Designing a minibinder against OV-16 antigen

The target is OV-16 antigen from Dorylaimia.

Target sequence: MAEDVAGKFKEAGIVPDVLDKAPTEKLEVLFPGKPAVSLGDIFHTLDVRHAPKVSYPGKEGHYYSLIMIDPDNLSRENPCQAEWIQWMVLNIPYDAISAGMMSRHLVGYMIPGPQPRTGLHRFVFLLFEHHMRKLNQPSIKSRAKFKVREFMAKHKLSDPVAGNYFLSQHEG

Starting binder sequence: MSKELKAIILYFMKEELEKVRKRLEYYIENGDPTIARYARYILEDVEEELENPDVPEDPDQSFYGNSFNEPLKELEELARKNQ

Co-folded model of the target and the binder:
Amino acid sequence: MAEDVAGKFKEAGIVPDVLDKAPTEKLEVLFPGKPAVSLGDIFHTLDVRHAPKVSYPGKEGHYYSLIMIDPDNLSRENPCQAEWIQWMVLNIPYDAISAGMMSRHLVGYMIPGPQPRTGLHRFVFLLFEHHMRKLNQPSIKSRAKFKVREFMAKHKLSDPVAGNYFLSQHEG
Amino acid sequence: MSKELKAIILYFMKEELEKVRKRLEYYIENGDPTIARYARYILEDVEEELENPDVPEDPDQSFYGNSFNEPLKELEELARKNQ
């Protein structure tokens, strides 16, 4: 039974907060010792201290790019630093997504760390497929105020082929 | 950032990239076909950066130093498992 990824992304407000159109497939995201992320699960920040394993059956001759963001920085109600890049790995070879990426981590994995009293933050994973080509992306100057829509337009990217998200909040 | 500090940063960036390149060249020469293919793939990006280095405007940047350390570690781990 396919999960309703689009419904969950709309229910969580990721559409339209981040994207115009939700991915149709759930990206497999697995943190050590935990069940795979299931669209909107709440994770303790201690459980997400390391980059997760990400899996996707890539198509030969294609490249993939993974972006993880927090659209709720500083908070859901006041997202003045959104979208905050948690992780960005571009130009992943089609068979390396499940094998450890084998590509430049343009923005290294940052442990989710919602500030106290900012409530639950959405941590969103988006996987982009780009046909037979690498993206030409200069260095990213700041994690803050990234715009997925602008990135997609700049690189002429189609909607993400897969995505997932979890919720987390400050833990004392 | 001053021209002098920028030149110093560029020098060390290139030195670190050259170390990564040599590690990748080892795997191209000595790895199985899958390892060699990944090593060549990563090396394409390293060579592009060496040719067109992008010195950060803020020198406290995990964006540059760590951007190739992760795929190198990933490659080395896979190579160890394939032995």

All structures here are computed models of the binder with its target, and all binding outcomes are predictions drawn from them, not measurements.

1. Q: With the starting binder as the reference, the design to beat, what does F68I/E74P do?

A: It underperforms in silico. Binder I68 loses the contact F68 made with target R104, and P74 meets target M101 instead of G100. The binder shifts, taking its Y38 and I42 off target M102. Proline may disturb helix 4, though neither substitution is tested alone.

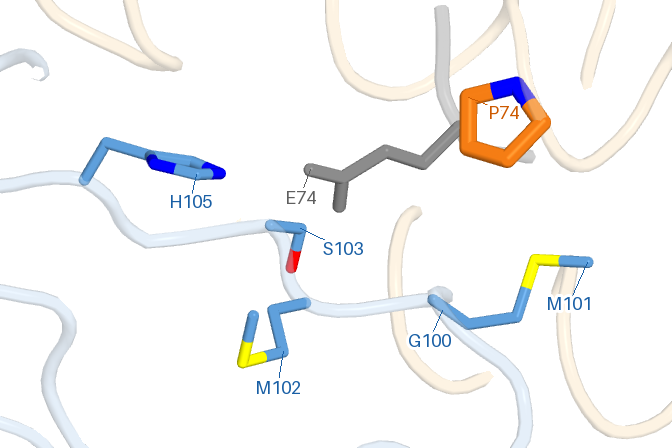
E74P near target G100, M101 and M102, with the old side chain gray, the new one orange and target residues blue. Throughout, dashed lines are the polar contacts of just the one model drawn; the text counts only contacts that most of the models share.

2. Q: How does the binder fare with Y38L/P59I?

A: The pair is predicted to be very harmful. In binder helix 2, Y38 lies against target D95, A96 and M102, whereas leucine reaches A96 and M101. Binder position 59 makes no lasting contact either way, which suggests that the aromatic ring at 38 matters.

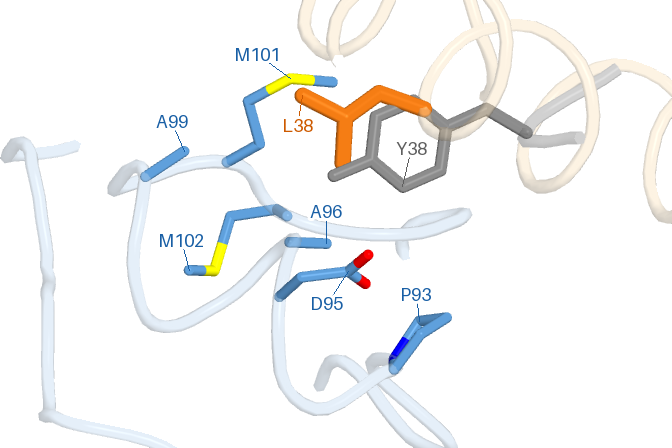
Y38L beside target D95, A96, M101 and M102.

3. Q: What follows from D45N/E74Y?

A: The variant underperforms badly in silico. Neutral N45 in binder helix 2 gives up a salt bridge to target K134 and rests against target R104. Binder Y74 adds target M102 to its G100 contact, but binder S67 lets go of target R104. Lost polar interactions may outweigh the added packing.

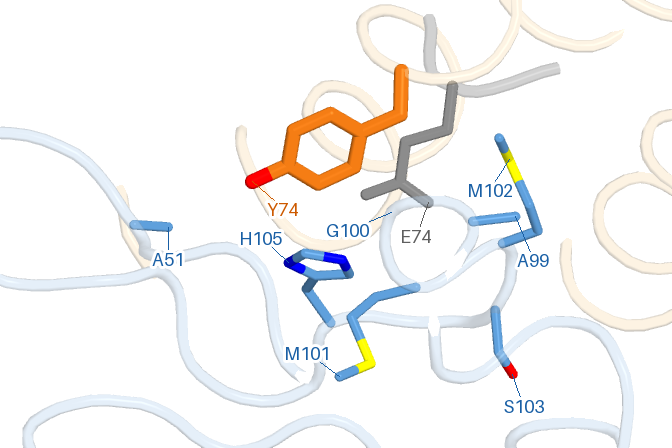
E74Y with target G100 and M102.

4. Q: How does Y41R/L78M compare with the reference?

A: It is predicted to be harmful. Binder R41, in helix 2, keeps the contact with target P93 and adds a salt bridge to target D95. In helix 4, M78 settles against target M102, which L78 only grazed. These apparent gains do not explain the result.

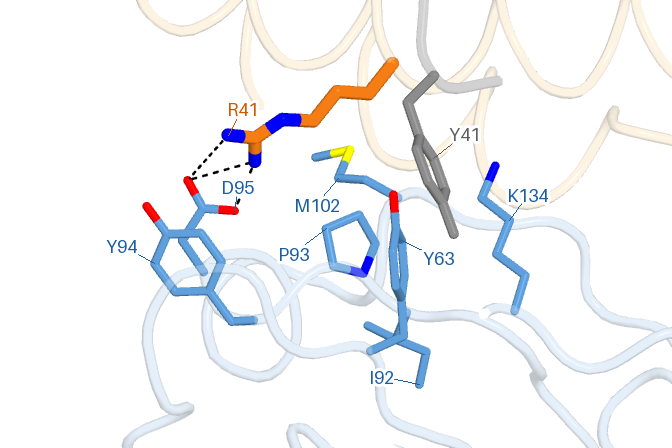
Y41R near target P93 and D95.

5. Q: What is the effect of E49W/E70R?

A: The pair is predicted to be helpful, and this design becomes the reference. In binder helix 2, W49 only brushes target R104, where E49 formed a salt bridge. Position 70 in helix 4 stays against target H105. Binder S67 trades its target R104 contacts for a hydrogen bond to the H105 backbone. Neither substitution can be credited separately.

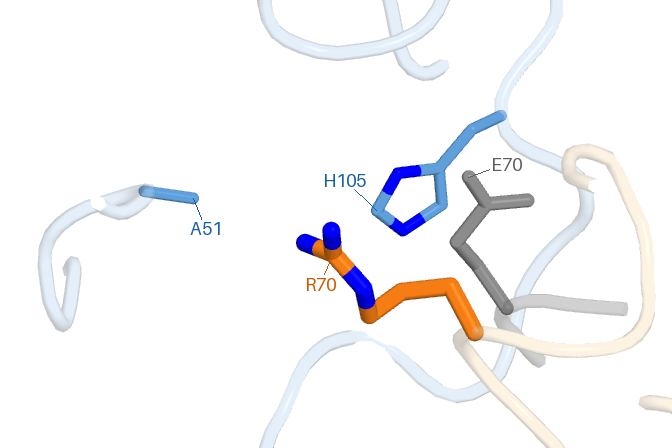
E70R with target A51 and H105.

6. Q: What happens with E44D/P71W?

A: This variant underperforms severely in silico, and no reliable complex emerges. In the reference, binder E44 pairs with target K134, and P71 fits against target M102 and S103. Aspartate shortens the acid's reach, while tryptophan may be too bulky for the proline's place in helix 4.

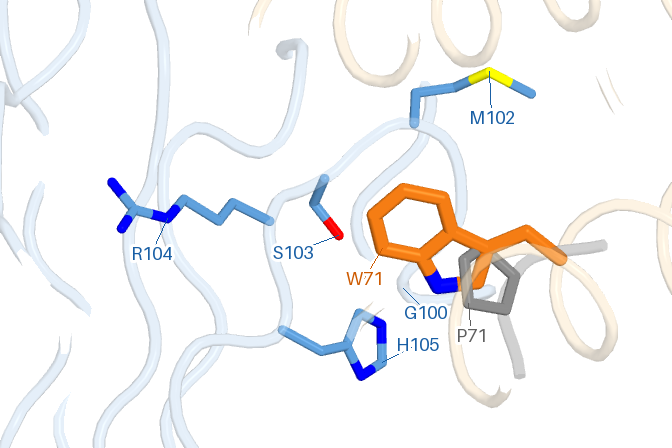
P71W beside target M102, S103 and R104.

7. Q: Where does Q61W/F68W leave the design?

A: It underperforms the reference in silico. In binder helix 3, W61 loses the contact glutamine made with target R143, although binder F63 takes up that residue. W68 still lies against target R104, as F68 did. The visible loss is at 61, but either tryptophan could be responsible.

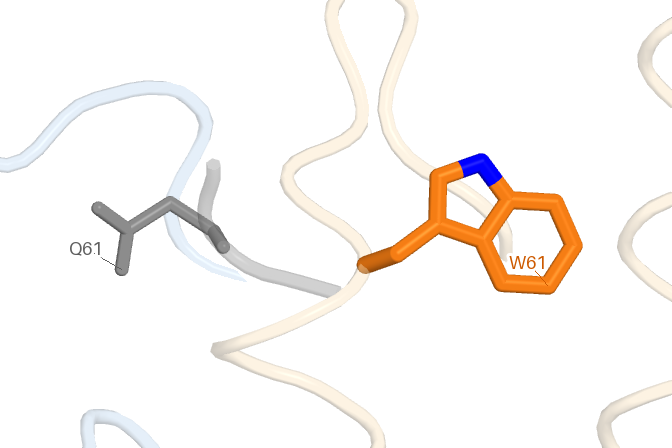
Q61W, with the old binder laid onto the new pose and no target residue near enough to draw.

8. Q: What does Y41D/S67T do?

A: The predicted effect is very harmful. Binder Y41 covered target P93, D95, A96 and M102 and hydrogen-bonded to D95. Aspartate turns to target Y63 and K134 as the binder moves. In the binder loop, T67 touches target R104 but loses the hydrogen bonds to H105. Both original residues probably help hold the binder in position.

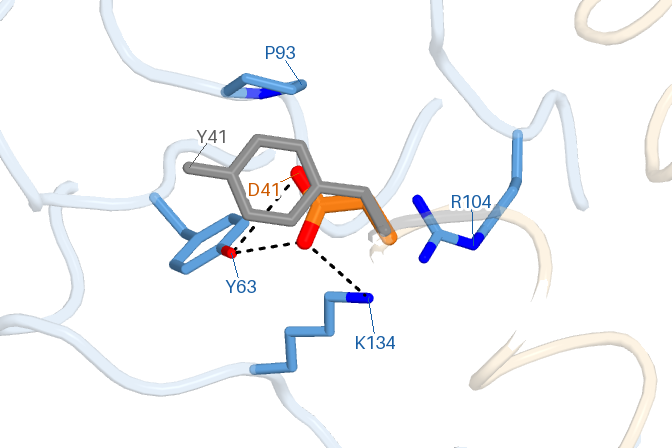
Y41D near target Y63, P93 and K134, with the old binder laid onto the new pose.

9. Q: How does the design respond to E44R/D45R?

A: It underperforms by a wide margin in silico and cannot be placed with confidence. Both binder acids formed salt bridges with target K134, and D45 also hydrogen-bonded to the target R104 backbone. Arginines here are likely to be repelled by these positive residues.

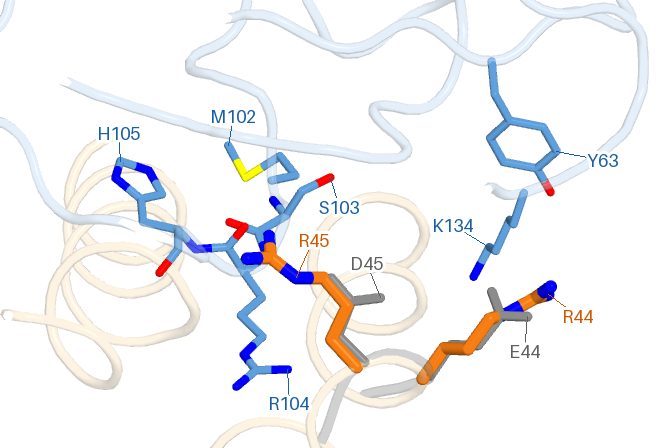
E44R/D45R near target R104 and K134, with the variant laid onto the earlier design's pose.

10. Q: What comes of W49D/P71F?

A: These substitutions are predicted to be very harmful, leaving the binding arrangement uncertain. Binder W49 had only a glancing contact with target R104, while P71 sat against target M102 and S103. As in trial 6, a large ring at 71 may crowd that stretch, though both trials include a second change.

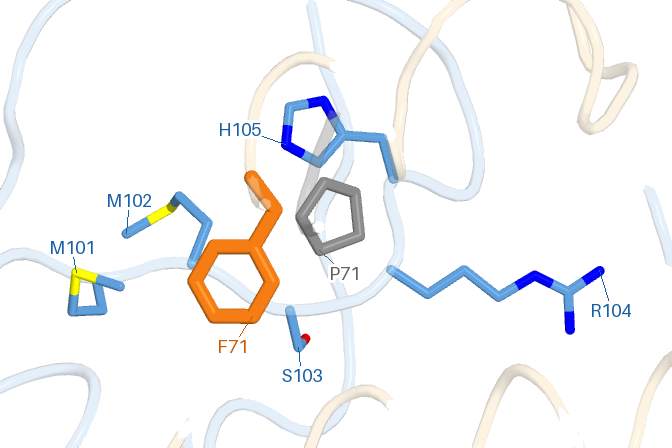
P71F with target M102, S103 and R104.

11. Q: How does Q61D/L78E fare?

A: In silico it greatly underperforms, with no dependable placement on the target. Binder Q61 had rested on target R143, and L78 lay at the edge of target M102. A charge beside that nonpolar methionine may be costly, but these modest contacts do not fully explain the outcome.

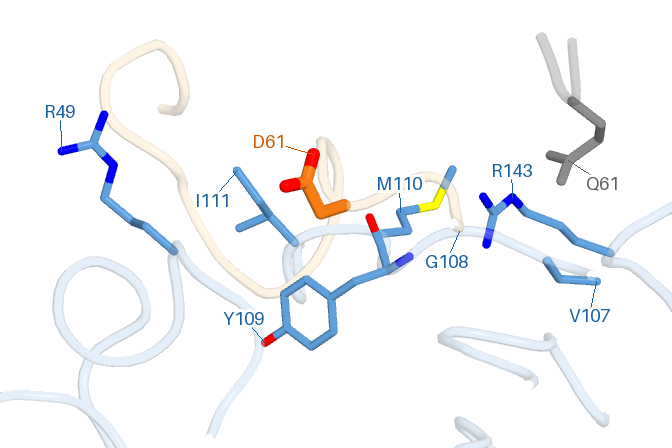
Q61D near target M110 and R143, with the variant laid onto the earlier design's pose.

12. Q: What changes with E48D/P56N?

A: The pair is predicted to be harmful. Binder D48, in helix 2, retains the salt bridge to target K134. In the loop, N56 replaces proline's packing against target S139 with a backbone hydrogen bond and touches target K141. The cost may lie elsewhere: binder D45 stops packing against target R104, and binder S67 loses a hydrogen bond to target H105.

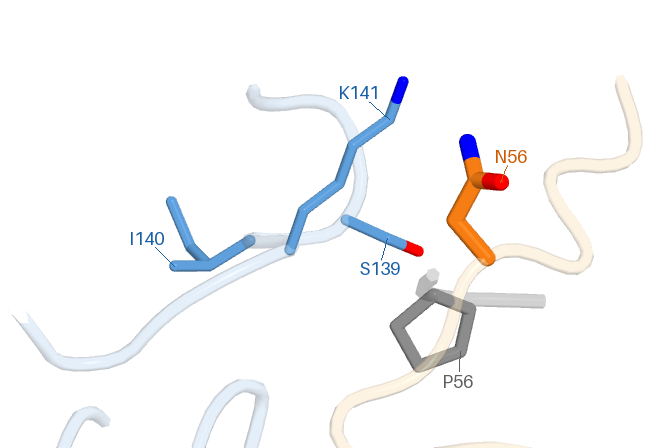
P56N beside target S139, I140 and K141.

13. Q: What happens with Y38F/E74A?

A: The variant outperforms in silico and becomes the reference. Binder F38 loses tyrosine's hydrogen bond to the target D95 backbone but keeps a ring against target D95, A99 and M102. Binder A74 contacts target M102, which glutamate hardly reached. Less polar side chains plausibly suit this patch, though their separate contributions are unknown.

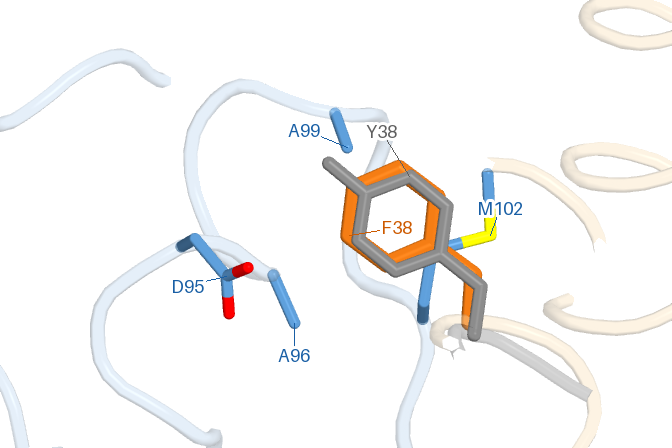
Y38F among target D95, A96, A99 and M102.

14. Q: What is the effect of E44A/P56Y?

A: It is predicted to be strongly harmful. Binder A44 cannot form the salt bridge to target K134, and Y56 loses proline's contact with target S139. As the binder shifts, its F38 and I42 leave target M102, and its E48 switches from target K134 to R104. The replaced residues may have helped keep helix 2 aligned.

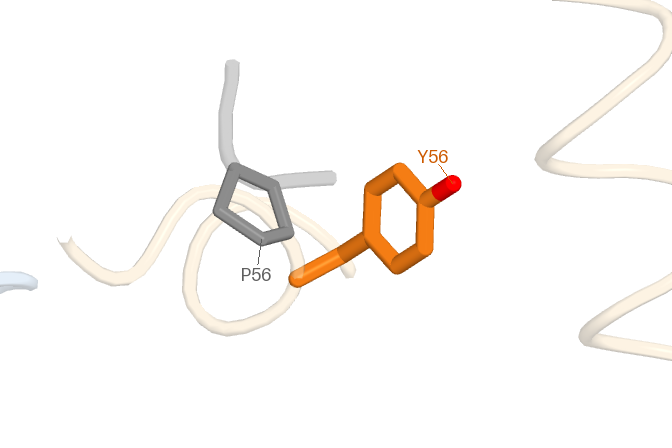
P56Y, with the old binder laid onto the new pose and no target residue near enough to draw.

15. Q: How does Y41I/D45V compare with the reference?

A: It underperforms heavily in silico. Of tyrosine's partners, binder I41 keeps only target P93. V45 touches target S103 but loses aspartate's hydrogen bonds to S103 and the R104 backbone. The binder again shifts its F38 and I42 off target M102. This part of helix 2 appears to need polar groups as well as packing.

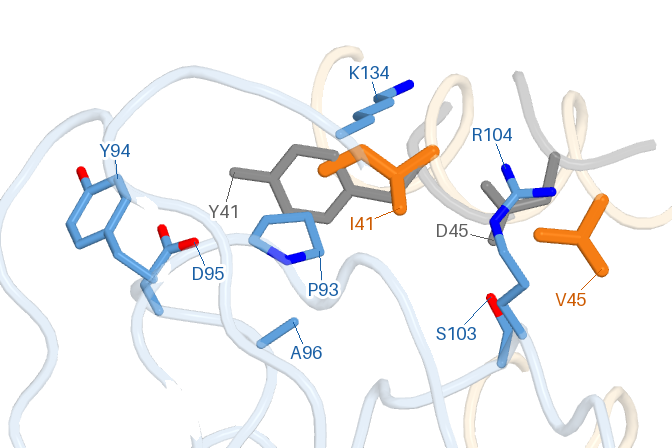
Y41I/D45V near target P93, D95, S103 and R104.

16. Q: What follows from S62I/R70E?

A: This pair is predicted to be helpful and is carried forward in the reference. Binder position 62, in helix 3, has no stable target contact before or after. The restored E70 lies against target H105 as arginine did, while binder S67 loses a hydrogen bond there. The contacts do not explain the gain, but R70 evidently is not essential.

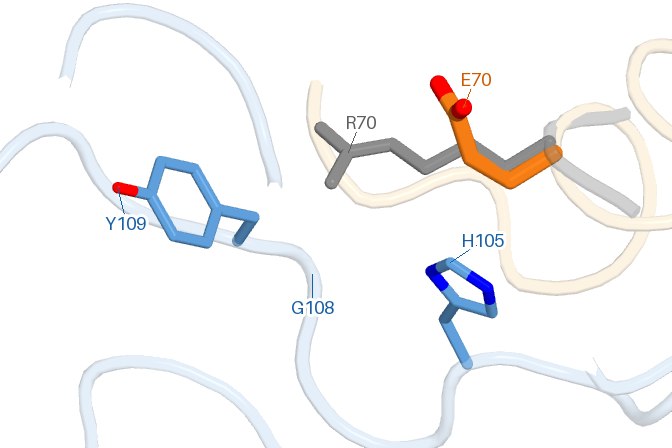
R70E with target H105, G108 and Y109.

17. Q: What does F68H/L78V do?

A: In silico, the variant underperforms sharply. Binder H68 loses phenylalanine's packing against target R104, and V78 loses leucine's light touch on target A99 and M102. Binder Y41 also leaves target M102. Smaller side chains in helix 4 may cover this surface less well.

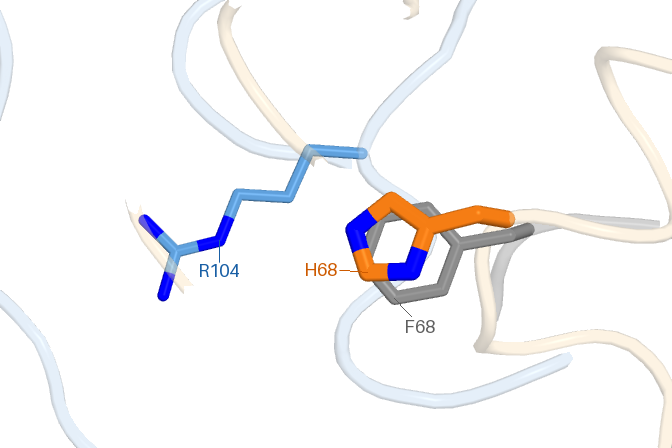
F68H beside target R104.

18. Q: How does the binder fare with E44W/L75A?

A: The substitutions are predicted to be very harmful, and the model finds no convincing complex. Tryptophan cannot reproduce the salt bridge from binder E44 to target K134, and alanine removes most of the helix 4 side chain that met target M102. Either loss could account for the result.

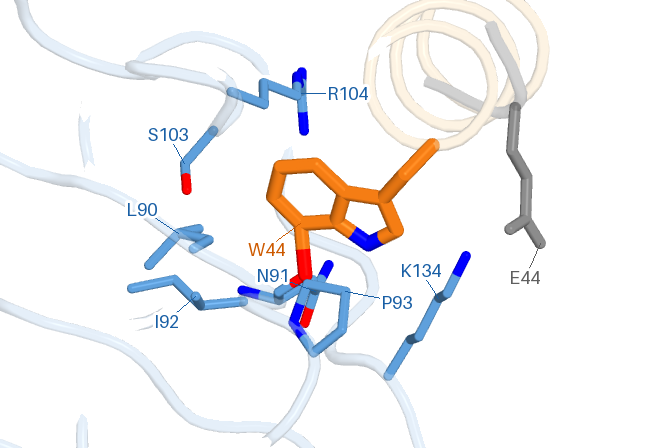
E44W near target P93, R104 and K134.

The best design comes from trial 16. It carries Y38F/E49W/S62I/E74A, has a confidently modelled interface and far outperforms the starting binder in silico.

Final binder sequence: MSKELKAIILYFMKEELEKVRKRLEYYIENGDPTIARFARYILEDVEEWLENPDVPEDPDQIFYGNSFNEPLKALEELARKNQ

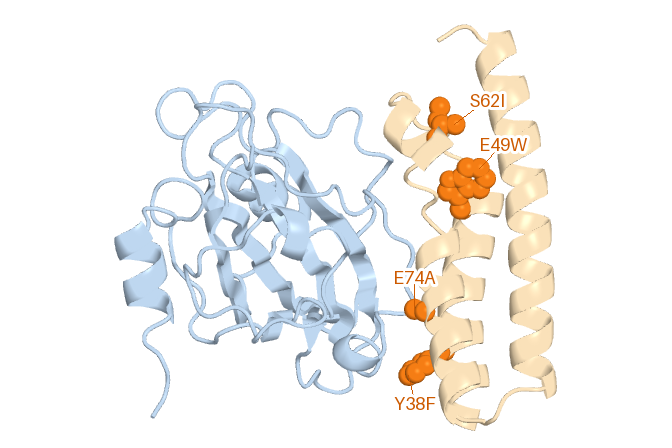
The final complex, with the target pale blue, the binder pale orange and side chains that differ from the start as orange spheres.

The predictions favor a largely nonpolar surface around target M102, built from binder F38, Y41, I42, P71 and L75. Position 38 appears to need an aromatic ring, and 41 a tyrosine that also hydrogen-bonds to target D95. Compact proline suits binder position 71, alanine fits at 74, and phenylalanine at 68 covers target R104.

Around this patch, the predictions favor complementary charges and hydrogen bonds. Binder R37 pairs with target D95, binder E44 and E48 with target K134, and binder D60 with target R143. Binder D45 bonds to target S103 and the R104 backbone, binder D54 to target S139, and the backbone of binder S67 to that of target H105.

They disfavor removing or reversing the binder's charges at 44 and 45, giving up the rings at 38 and 41, shrinking F68 or L75, and placing large rings at 71 or proline at 74. Since every trial pairs two substitutions, these preferences for single positions remain inferences.